# Designing a minibinder against Desulfurella MoaD

The target is molybdenum cofactor biosynthesis protein MoaD from Desulfurella.

Target sequence: MIIRFYSTLREKVGKSVEINKDQVDIKSLIELLGIKDYIVDNNNLVIGTMILVNGKNILHINGLGTIVKNNDSVDFFPPAAGG

Starting binder: SRAQRIIEALRGDRAFQEVAKERGREVVRQMVEFMAMLFGYQNDPEVKRIVLDEAFRMHDAAH

This is the structural model for those sequences.
């Protein structure tokens, strides 16, 4: 799977990473990538966080339980720093 | 206007600037839908259309 990061996440973990796993859910992927502290608060996504799987917002799939397969692409957008 | 508030938020957003340079219109559309939801206008097709048209202009100008 190919994982892309945007905005302040790029300074923390870079622009992208490739992971070779058959499948993983988004919650486990966040922990594996080490980005939990930037986008999760009290087991919920910080308001303003957007996550796409193959270009589709996980809110329209299964939220943090959304399954990502090895051929999928994921985009992580952290909350905007300000208005 | 309601649409203008969202447009200015996108214009100043670092992630939108990165998407505008690096990704296609399909990701721009998802950002517009998400921003409209955050502003409470997810059910207002006129606001979303106006924002999307301008977001596409900003995206195309970055290429």
């Amino acid at each position: 799977m190919i994982i892309r990061f945007y905005s302040t996440l790029r300074e923390k973990v870079g622009k992208s990473v490739e992971i070779n796993k058959d499948q993983v859910d988004i919650k486990s992927l966040i922990e594996l990538l080490g980005i939990k502290d930037y986008i999760v608060d009290n087991n919920n996504l910080v308001i303003g966080t957007m996550i796409l799987v193959n270009g589709k917002n996980i809110l329209h799939i299964n939220g943090l339980g959304t399954i990502v397969k090895n051929n999928d692409s994921v985009d992580f957008f952290p909350p905007a720093a300000g208005g | 206007s309601r649409a203008q508030r969202i447009i200015e938020a996108l214009r100043g957003d670092r992630a939108f600037q990165e998407v505008a340079k690096e990704r296609g219109r399909e990701v721009v559309r998802q950002m517009v839908e998400f921003m409209a939801m955050l502003f409470g206008y997810q059910n207002d097709p006129e606001v979303k259309r106006i924002v999307l048209d301008e977001a596409f202009r900003m995206h195309d100008a970055a290429h």

All structures and outcomes here are computed predictions, untested by experiment.

## Mutant 1

The binder's glutamate 18 changes to methionine, arginine 23 to valine and phenylalanine 34 to tyrosine. Glu18 and Arg23 form salt bridges with target Arg10 and Asp75, respectively, while Phe34 covers target Gly48, Thr49 and Met50.

Predicted affinity falls sharply, and the starting design remains the current lead. Tyr34 adds a hydrogen bond to the backbone of target Thr49, but Met18 and Val23 offer only nonpolar contact. Losing both salt bridges probably outweighs the gain.

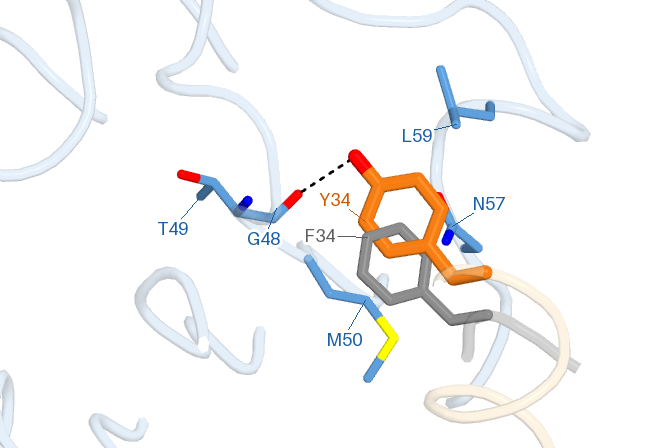
Phenylalanine 34 (gray) to tyrosine (orange), with target Gly48, Thr49, Met50 and Leu59 in blue. Each close-up shows one of several predicted models, with close polar atoms joined by dashes; the text goes by what most predictions agree on, which may be fewer bonds.

## Mutant 2

Valine 19 changes to alanine and methionine 35 to arginine. Val19, in helix 2, rests against target Tyr6 and Phe77; Met35 has no steady partner on the target.

Predicted binding is stronger, and this becomes the current lead. Ala19 touches the same rings, Arg35 makes no lasting contact, and binder Val27 now reaches target Leu52 and Phe77. The smaller alanine may let the helices settle closer, though neither change is tested alone.

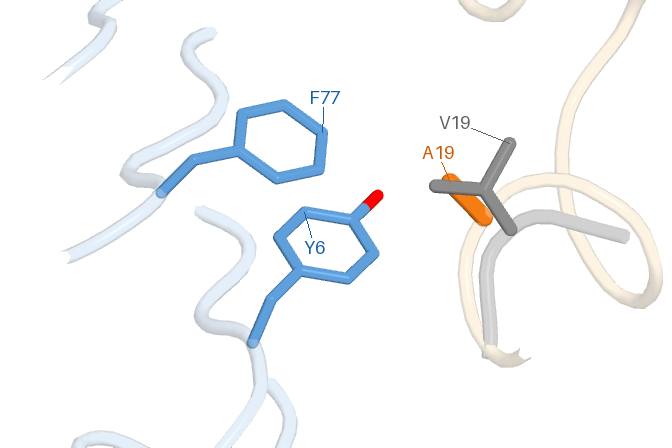
Valine 19 to alanine, beside target Tyr6 and Phe77.

## Mutant 3

Alanine 9 changes to serine, arginine 14 to proline and lysine 48 to valine. Of these binder residues, only Arg14 engages the target, through a salt bridge to its Glu11 and a hydrogen bond to its Ser7 backbone.

The predicted effect is positive, and all three changes carry forward. Pro14 merely grazes target Ser7, while binder Phe34 gains contact with target Leu59. Proline may suit the beginning of helix 2, but the contacts do not clearly explain the gain.

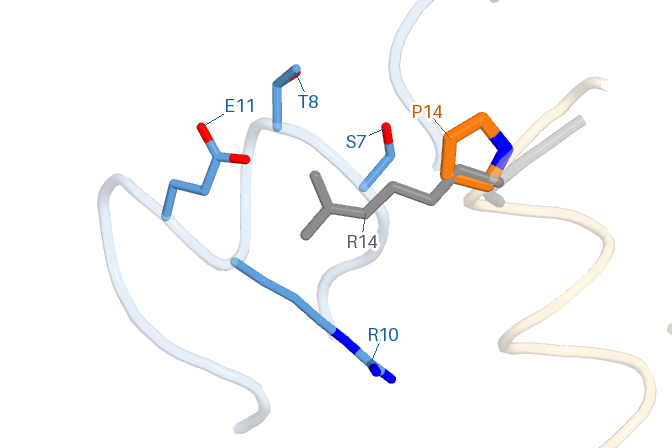
Arginine 14 to proline, near target Ser7 and Glu11.

## Mutant 4

Alanine 20 changes to leucine, glutamate 26 to glutamine and histidine 63 to asparagine. Glu26, in helix 3, brushes target Gly55; the others make no steady contact.

Predicted affinity rises, making this the current lead. Gln26 hydrogen-bonds to the backbone of target Gly55, and binder Asp13 and Met37 pick up target Ala80 and Leu59, respectively. An amide can donate a hydrogen bond where a carboxylate cannot, which may help, although the other changes could also contribute.

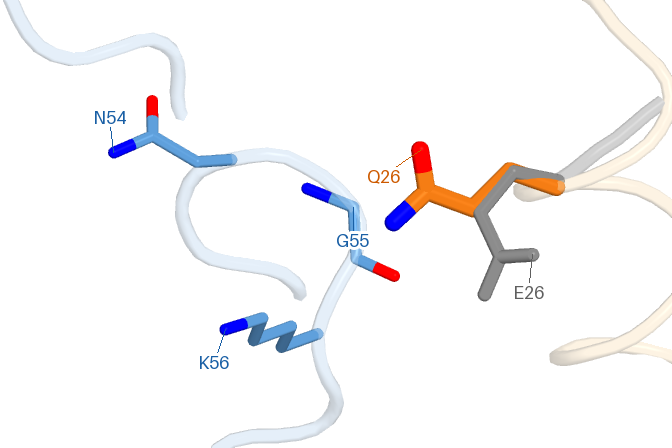
Glutamate 26 to glutamine, beside target Asn54, Gly55 and Lys56.

## Mutant 5

In helix 3, phenylalanine 34 changes to leucine and leucine 38 to tyrosine. Phe34 spans target Gly48, Thr49, Met50 and Leu59, and Leu38 touches that same glycine.

Predicted binding is much weaker. Tyr38 hydrogen-bonds to the backbone of target Gly48, but Leu34 retains only target Met50, and binder Met37 loses target Leu59. Leucine probably cannot cover the patch as a broad, flat ring does.

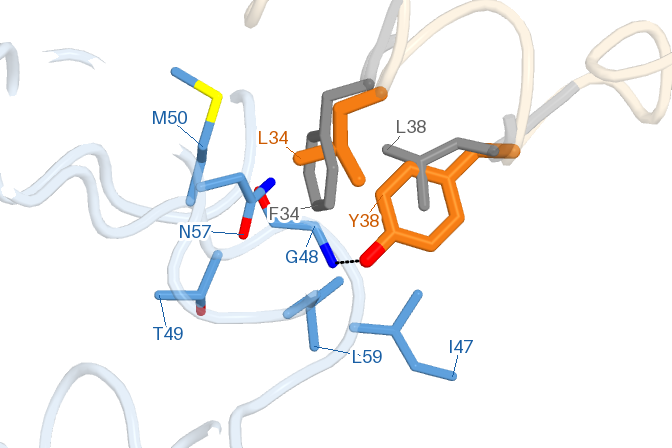
Phenylalanine 34 to leucine and leucine 38 to tyrosine, with target Ile47, Gly48 and Met50.

## Mutant 6

Methionine 31 changes to aspartate and arginine 35 to valine. Met31 lies against target Met50 and Phe77, while Arg35 just reaches target Ala80.

The pair is expected to reduce affinity greatly, and the binder cannot be placed reliably. A likely cause is the cost of burying aspartate's charge against a nonpolar surface.

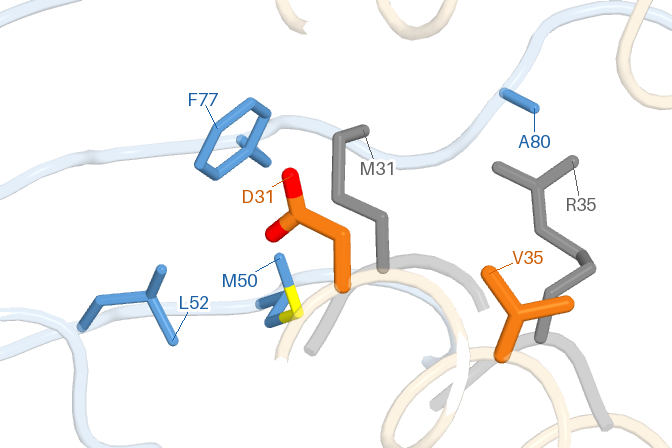
Methionine 31 to aspartate and arginine 35 to valine, overlaid on the current lead's pose near target Met50, Phe77 and Ala80.

## Mutant 7

Glutamate 18 changes to isoleucine, alanine 19 to proline and phenylalanine 34 to asparagine. Glu18 holds target Ser7 and Arg10, Ala19 touches target Phe77, and Phe34 covers the patch around target Met50.

The predicted effect is strongly negative, with no dependable binding arrangement. Each change is suspect: isoleucine cannot form a salt bridge, proline may disrupt helix 2, and asparagine is small and polar.

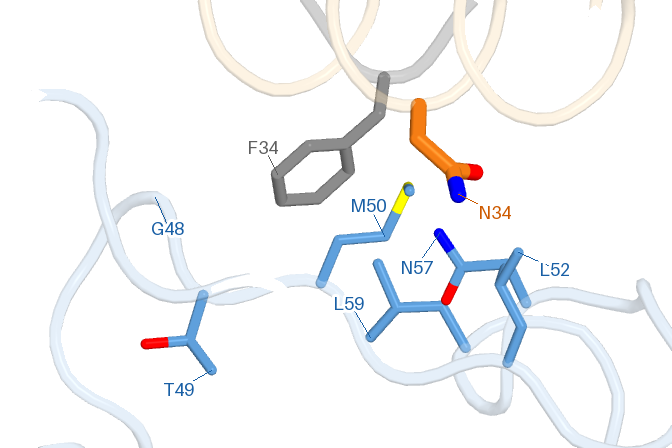
Phenylalanine 34 to asparagine, overlaid on the current lead's pose near target Gly48, Met50 and Leu59.

## Mutant 8

Glutamate 22 changes to aspartate, arginine 23 to tryptophan and phenylalanine 34 to glutamine. Glu22 pairs with target Arg10, the loop residue Arg23 with target Asp75, and Phe34 lies over target Met50.

Predicted affinity falls steeply, and the binder's placement is uncertain. Aspartate keeps the charge with less reach, but removing both Arg23's charge and Phe34's ring plausibly costs more.

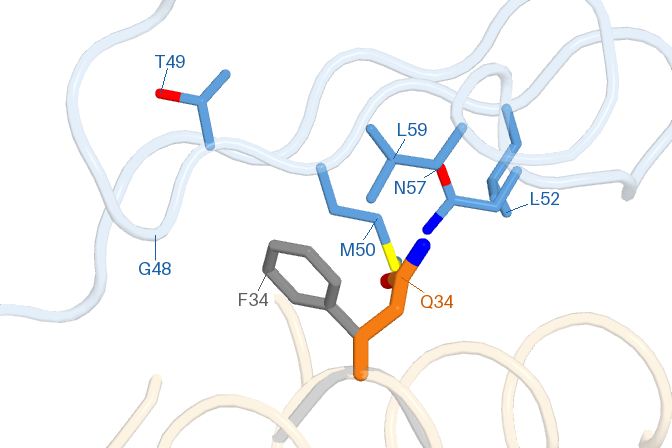
Phenylalanine 34 to glutamine, overlaid on the current lead's pose near target Thr49, Met50 and Leu59.

## Mutant 9

Glutamate 22 changes to leucine, glutamine 26 to arginine and valine 27 to leucine. Their respective target partners are Arg10, Gly55, and the nonpolar pair Leu52 and Phe77.

Predicted binding is far weaker, and no trustworthy complex emerges. Leu22 cannot keep the salt bridge, and Leu27 may crowd a space that fits valine.

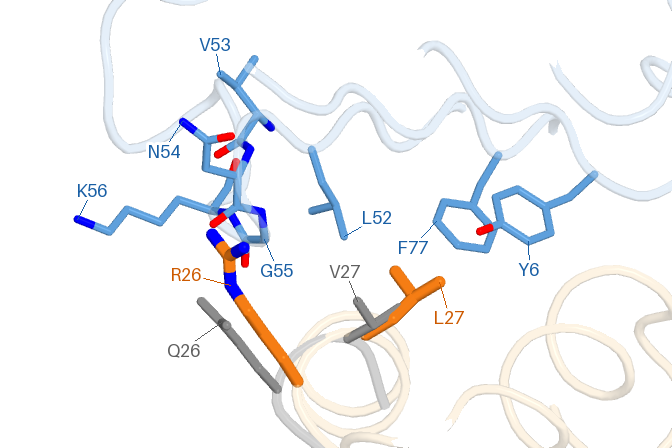
Valine 27 to leucine and glutamine 26 to arginine, overlaid on the current lead's pose near target Leu52, Gly55 and Phe77.

## Mutant 10

Proline 14 changes to serine, glutamine 26 to lysine and arginine 57 to lysine. Pro14 grazes target Ser7, Gln26 hydrogen-bonds to target Gly55, and Arg57 has no steady contact.

Predicted affinity is essentially unchanged, so the current lead stays. Ser14 hydrogen-bonds to target Ser7, and Lys26 to the backbone of target Asn54. One donor can apparently replace another beside this target loop.

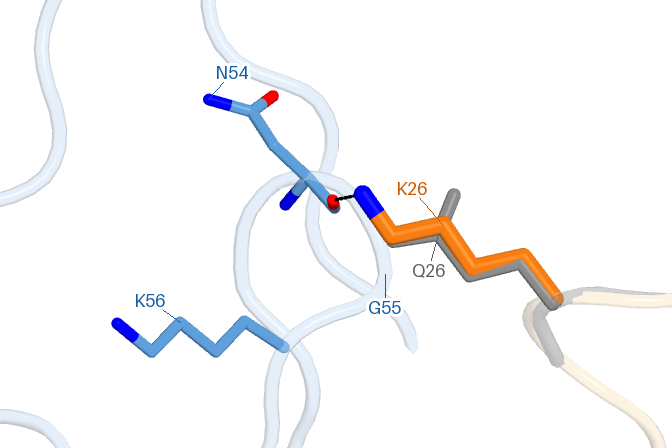
Glutamine 26 to lysine, beside target Asn54 and Gly55.

## Mutant 11

Alanine 19 changes to tryptophan and leucine 38 to methionine. Ala19 sits against target Phe77, and Leu38 against target Gly48.

These changes are expected to reduce affinity severely, and they leave the binding geometry unresolved. Methionine is a fairly conservative substitute, so the likelier problem is tryptophan's bulk in a space occupied by a methyl group.

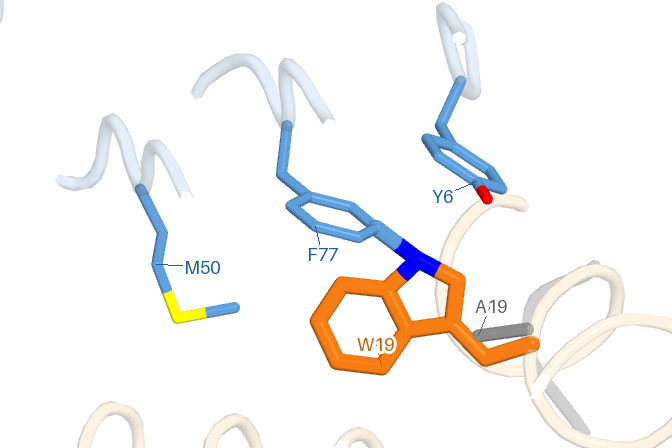
Alanine 19 to tryptophan, with target Tyr6, Met50 and Phe77.

## Mutant 12

Glutamate 18 changes to asparagine, glutamate 22 to proline and arginine 23 to tyrosine. Both glutamates pair with target Arg10, while Arg23 bonds to target Asp75 and Tyr6.

Predicted affinity falls a long way. Asn18 keeps the hydrogen bond to target Ser7, and Tyr23 leans on target Arg4 and Tyr6, but the salt bridges vanish. Binder Ala15 and Ala19 also lose target Phe77. Lost charge pairing, perhaps with helix distortion from proline, is the probable cause.

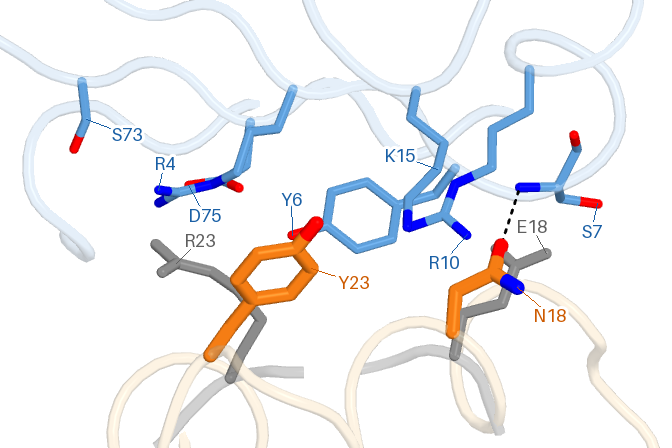
Arginine 23 to tyrosine and glutamate 18 to asparagine, with target Tyr6, Arg10 and Asp75.

## Mutant 13

Arginine 23 changes to tyrosine, valine 27 to phenylalanine and phenylalanine 34 to glutamine. Arg23 pairs with target Asp75, Val27 meets target Leu52 and Phe77, and Phe34 covers target Met50.

The predicted effect is heavily negative, and the binder finds no convincing position. A new ring at 27 apparently cannot offset the missing charge and the missing ring at 34, and may itself be too large.

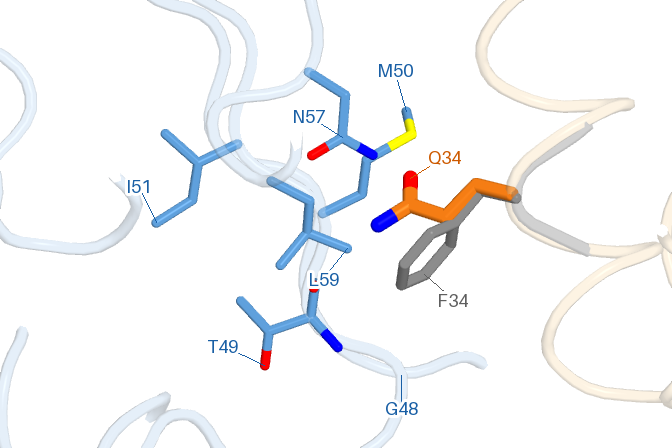
Phenylalanine 34 to glutamine, overlaid on the current lead's pose near target Gly48, Met50 and Leu59.

## Mutant 14

Glutamine 26 changes to aspartate, phenylalanine 34 to valine and leucine 38 to tyrosine. Gln26 bonds to target Gly55, while Phe34 and Leu38 share the surface around target Gly48.

Predicted binding is weaker. Asp26 loses the hydrogen bond, though binder Gln30 now makes one to target Gly55. Val34 keeps target Gly48 and Met50 but not Thr49 or Leu59, and Tyr38 shifts to target Ile47. Reduced coverage probably hurts, with Gln30 perhaps softening the loss.

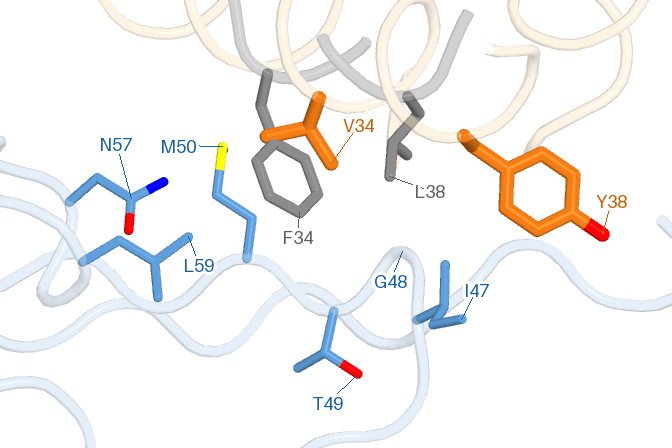
Phenylalanine 34 to valine and leucine 38 to tyrosine, with target Ile47, Gly48 and Met50.

## Mutant 15

Proline 14 changes to valine, arginine 23 to threonine and leucine 38 to methionine. Pro14 skims target Ser7, Arg23 bonds to target Tyr6 and Asp75, and Leu38 touches target Gly48.

Predicted affinity falls sharply. Val14 and Met38 keep their predecessors' partners, but Thr23 only rests on target Tyr6, and binder Gln26 loses its hydrogen bond. Short, neutral threonine cannot replace the salt bridge, which is probably the main cost.

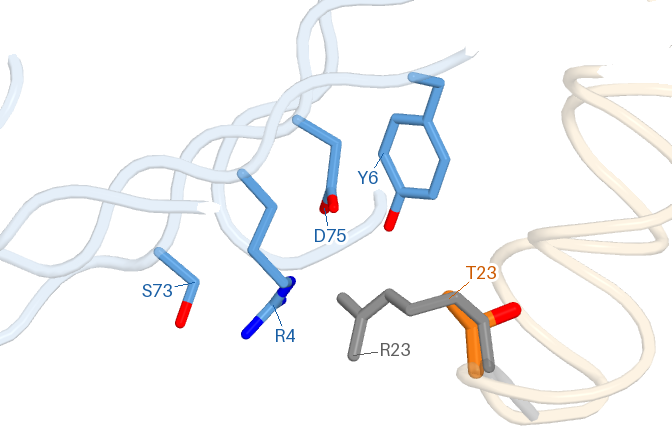
Arginine 23 to threonine, with target Arg4, Tyr6 and Asp75.

## Mutant 16

Alanine 19 changes to tyrosine, glutamate 22 to lysine and arginine 35 to methionine. Ala19 contacts target Phe77, Glu22 pairs with target Arg10, and Arg35 brushes target Ala80.

The combination is expected to reduce affinity greatly, and its contacts cannot be assigned with confidence. Tyrosine may overfill position 19, while lysine would put a positive charge beside target Arg10.

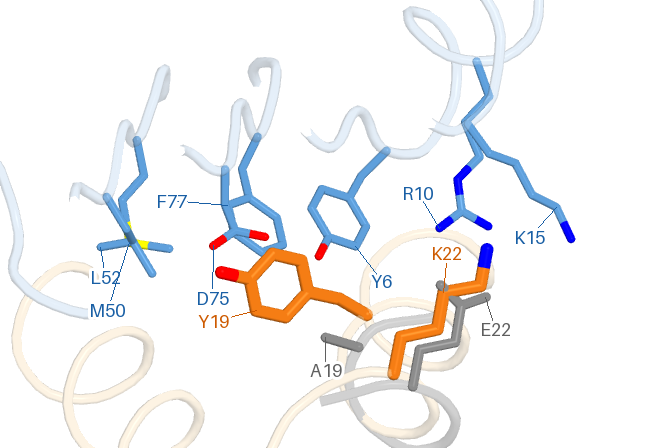
Alanine 19 to tyrosine and glutamate 22 to lysine, overlaid on the current lead's pose near target Tyr6, Arg10 and Phe77.

## Mutant 17

Alanine 19 changes to leucine, glutamate 22 to tyrosine and glutamine 26 to isoleucine. Their target partners are Phe77, Arg10 and Gly55, respectively.

Predicted binding is much weaker. Leu19 still meets target Phe77, but Tyr22 and Ile26 hardly reach their partners, and binder Arg23 loses target Tyr6. The missing salt bridge and hydrogen bonds likely matter, and leucine may also nudge helix 2 outward.

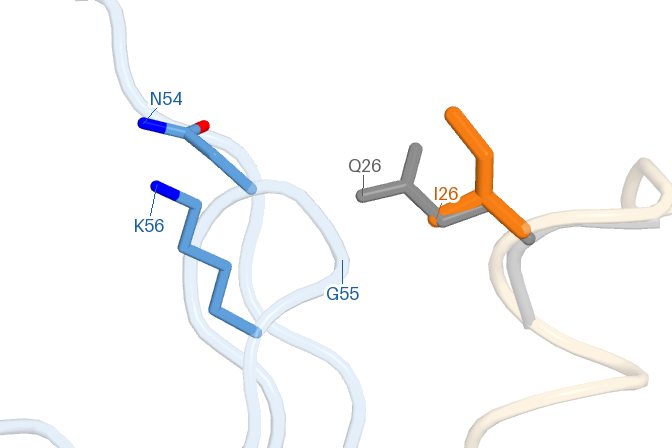
Glutamine 26 to isoleucine, beside target Asn54, Gly55 and Lys56.

## What this target wants from a binder

The best design is mutant 4, which also carries the changes of mutants 2 and 3. Its predicted binding is far stronger than the starting design's, and its interface is modelled with confidence.

Final binder: SRAQRIIESLRGDPAFQEALKERGRQVVRQMVEFRAMLFGYQNDPEVVRIVLDEAFRMHDAAN

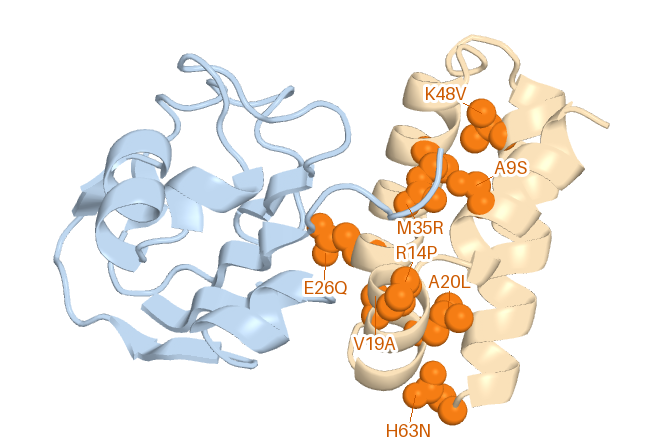
The final complex, with the target pale blue, the binder pale orange and side chains that differ from the start as orange spheres.

The predictions favor a nonpolar center on binder helix 3. Val27 and Met31 cover target Met50, Leu52 and Phe77, and the ring of Phe34 spans target Gly48, Thr49, Met50 and Leu59, flanked by binder Met37 and Leu38. On helix 2, they favor a small residue at 19 against target Phe77.

Around this center, they favor complementary polar groups: glutamates at 18 and 22 for target Arg10, arginine at 23 for target Asp75 and Tyr6, and a hydrogen-bond donor such as glutamine or lysine at 26 for the backbone around target Gly55.

They disfavor removing those salt bridges, adding bulk at binder positions 19 or 27, placing an acid at 31, and shrinking Phe34. Every mutant combines several changes, so these preferences are inferences about individual positions.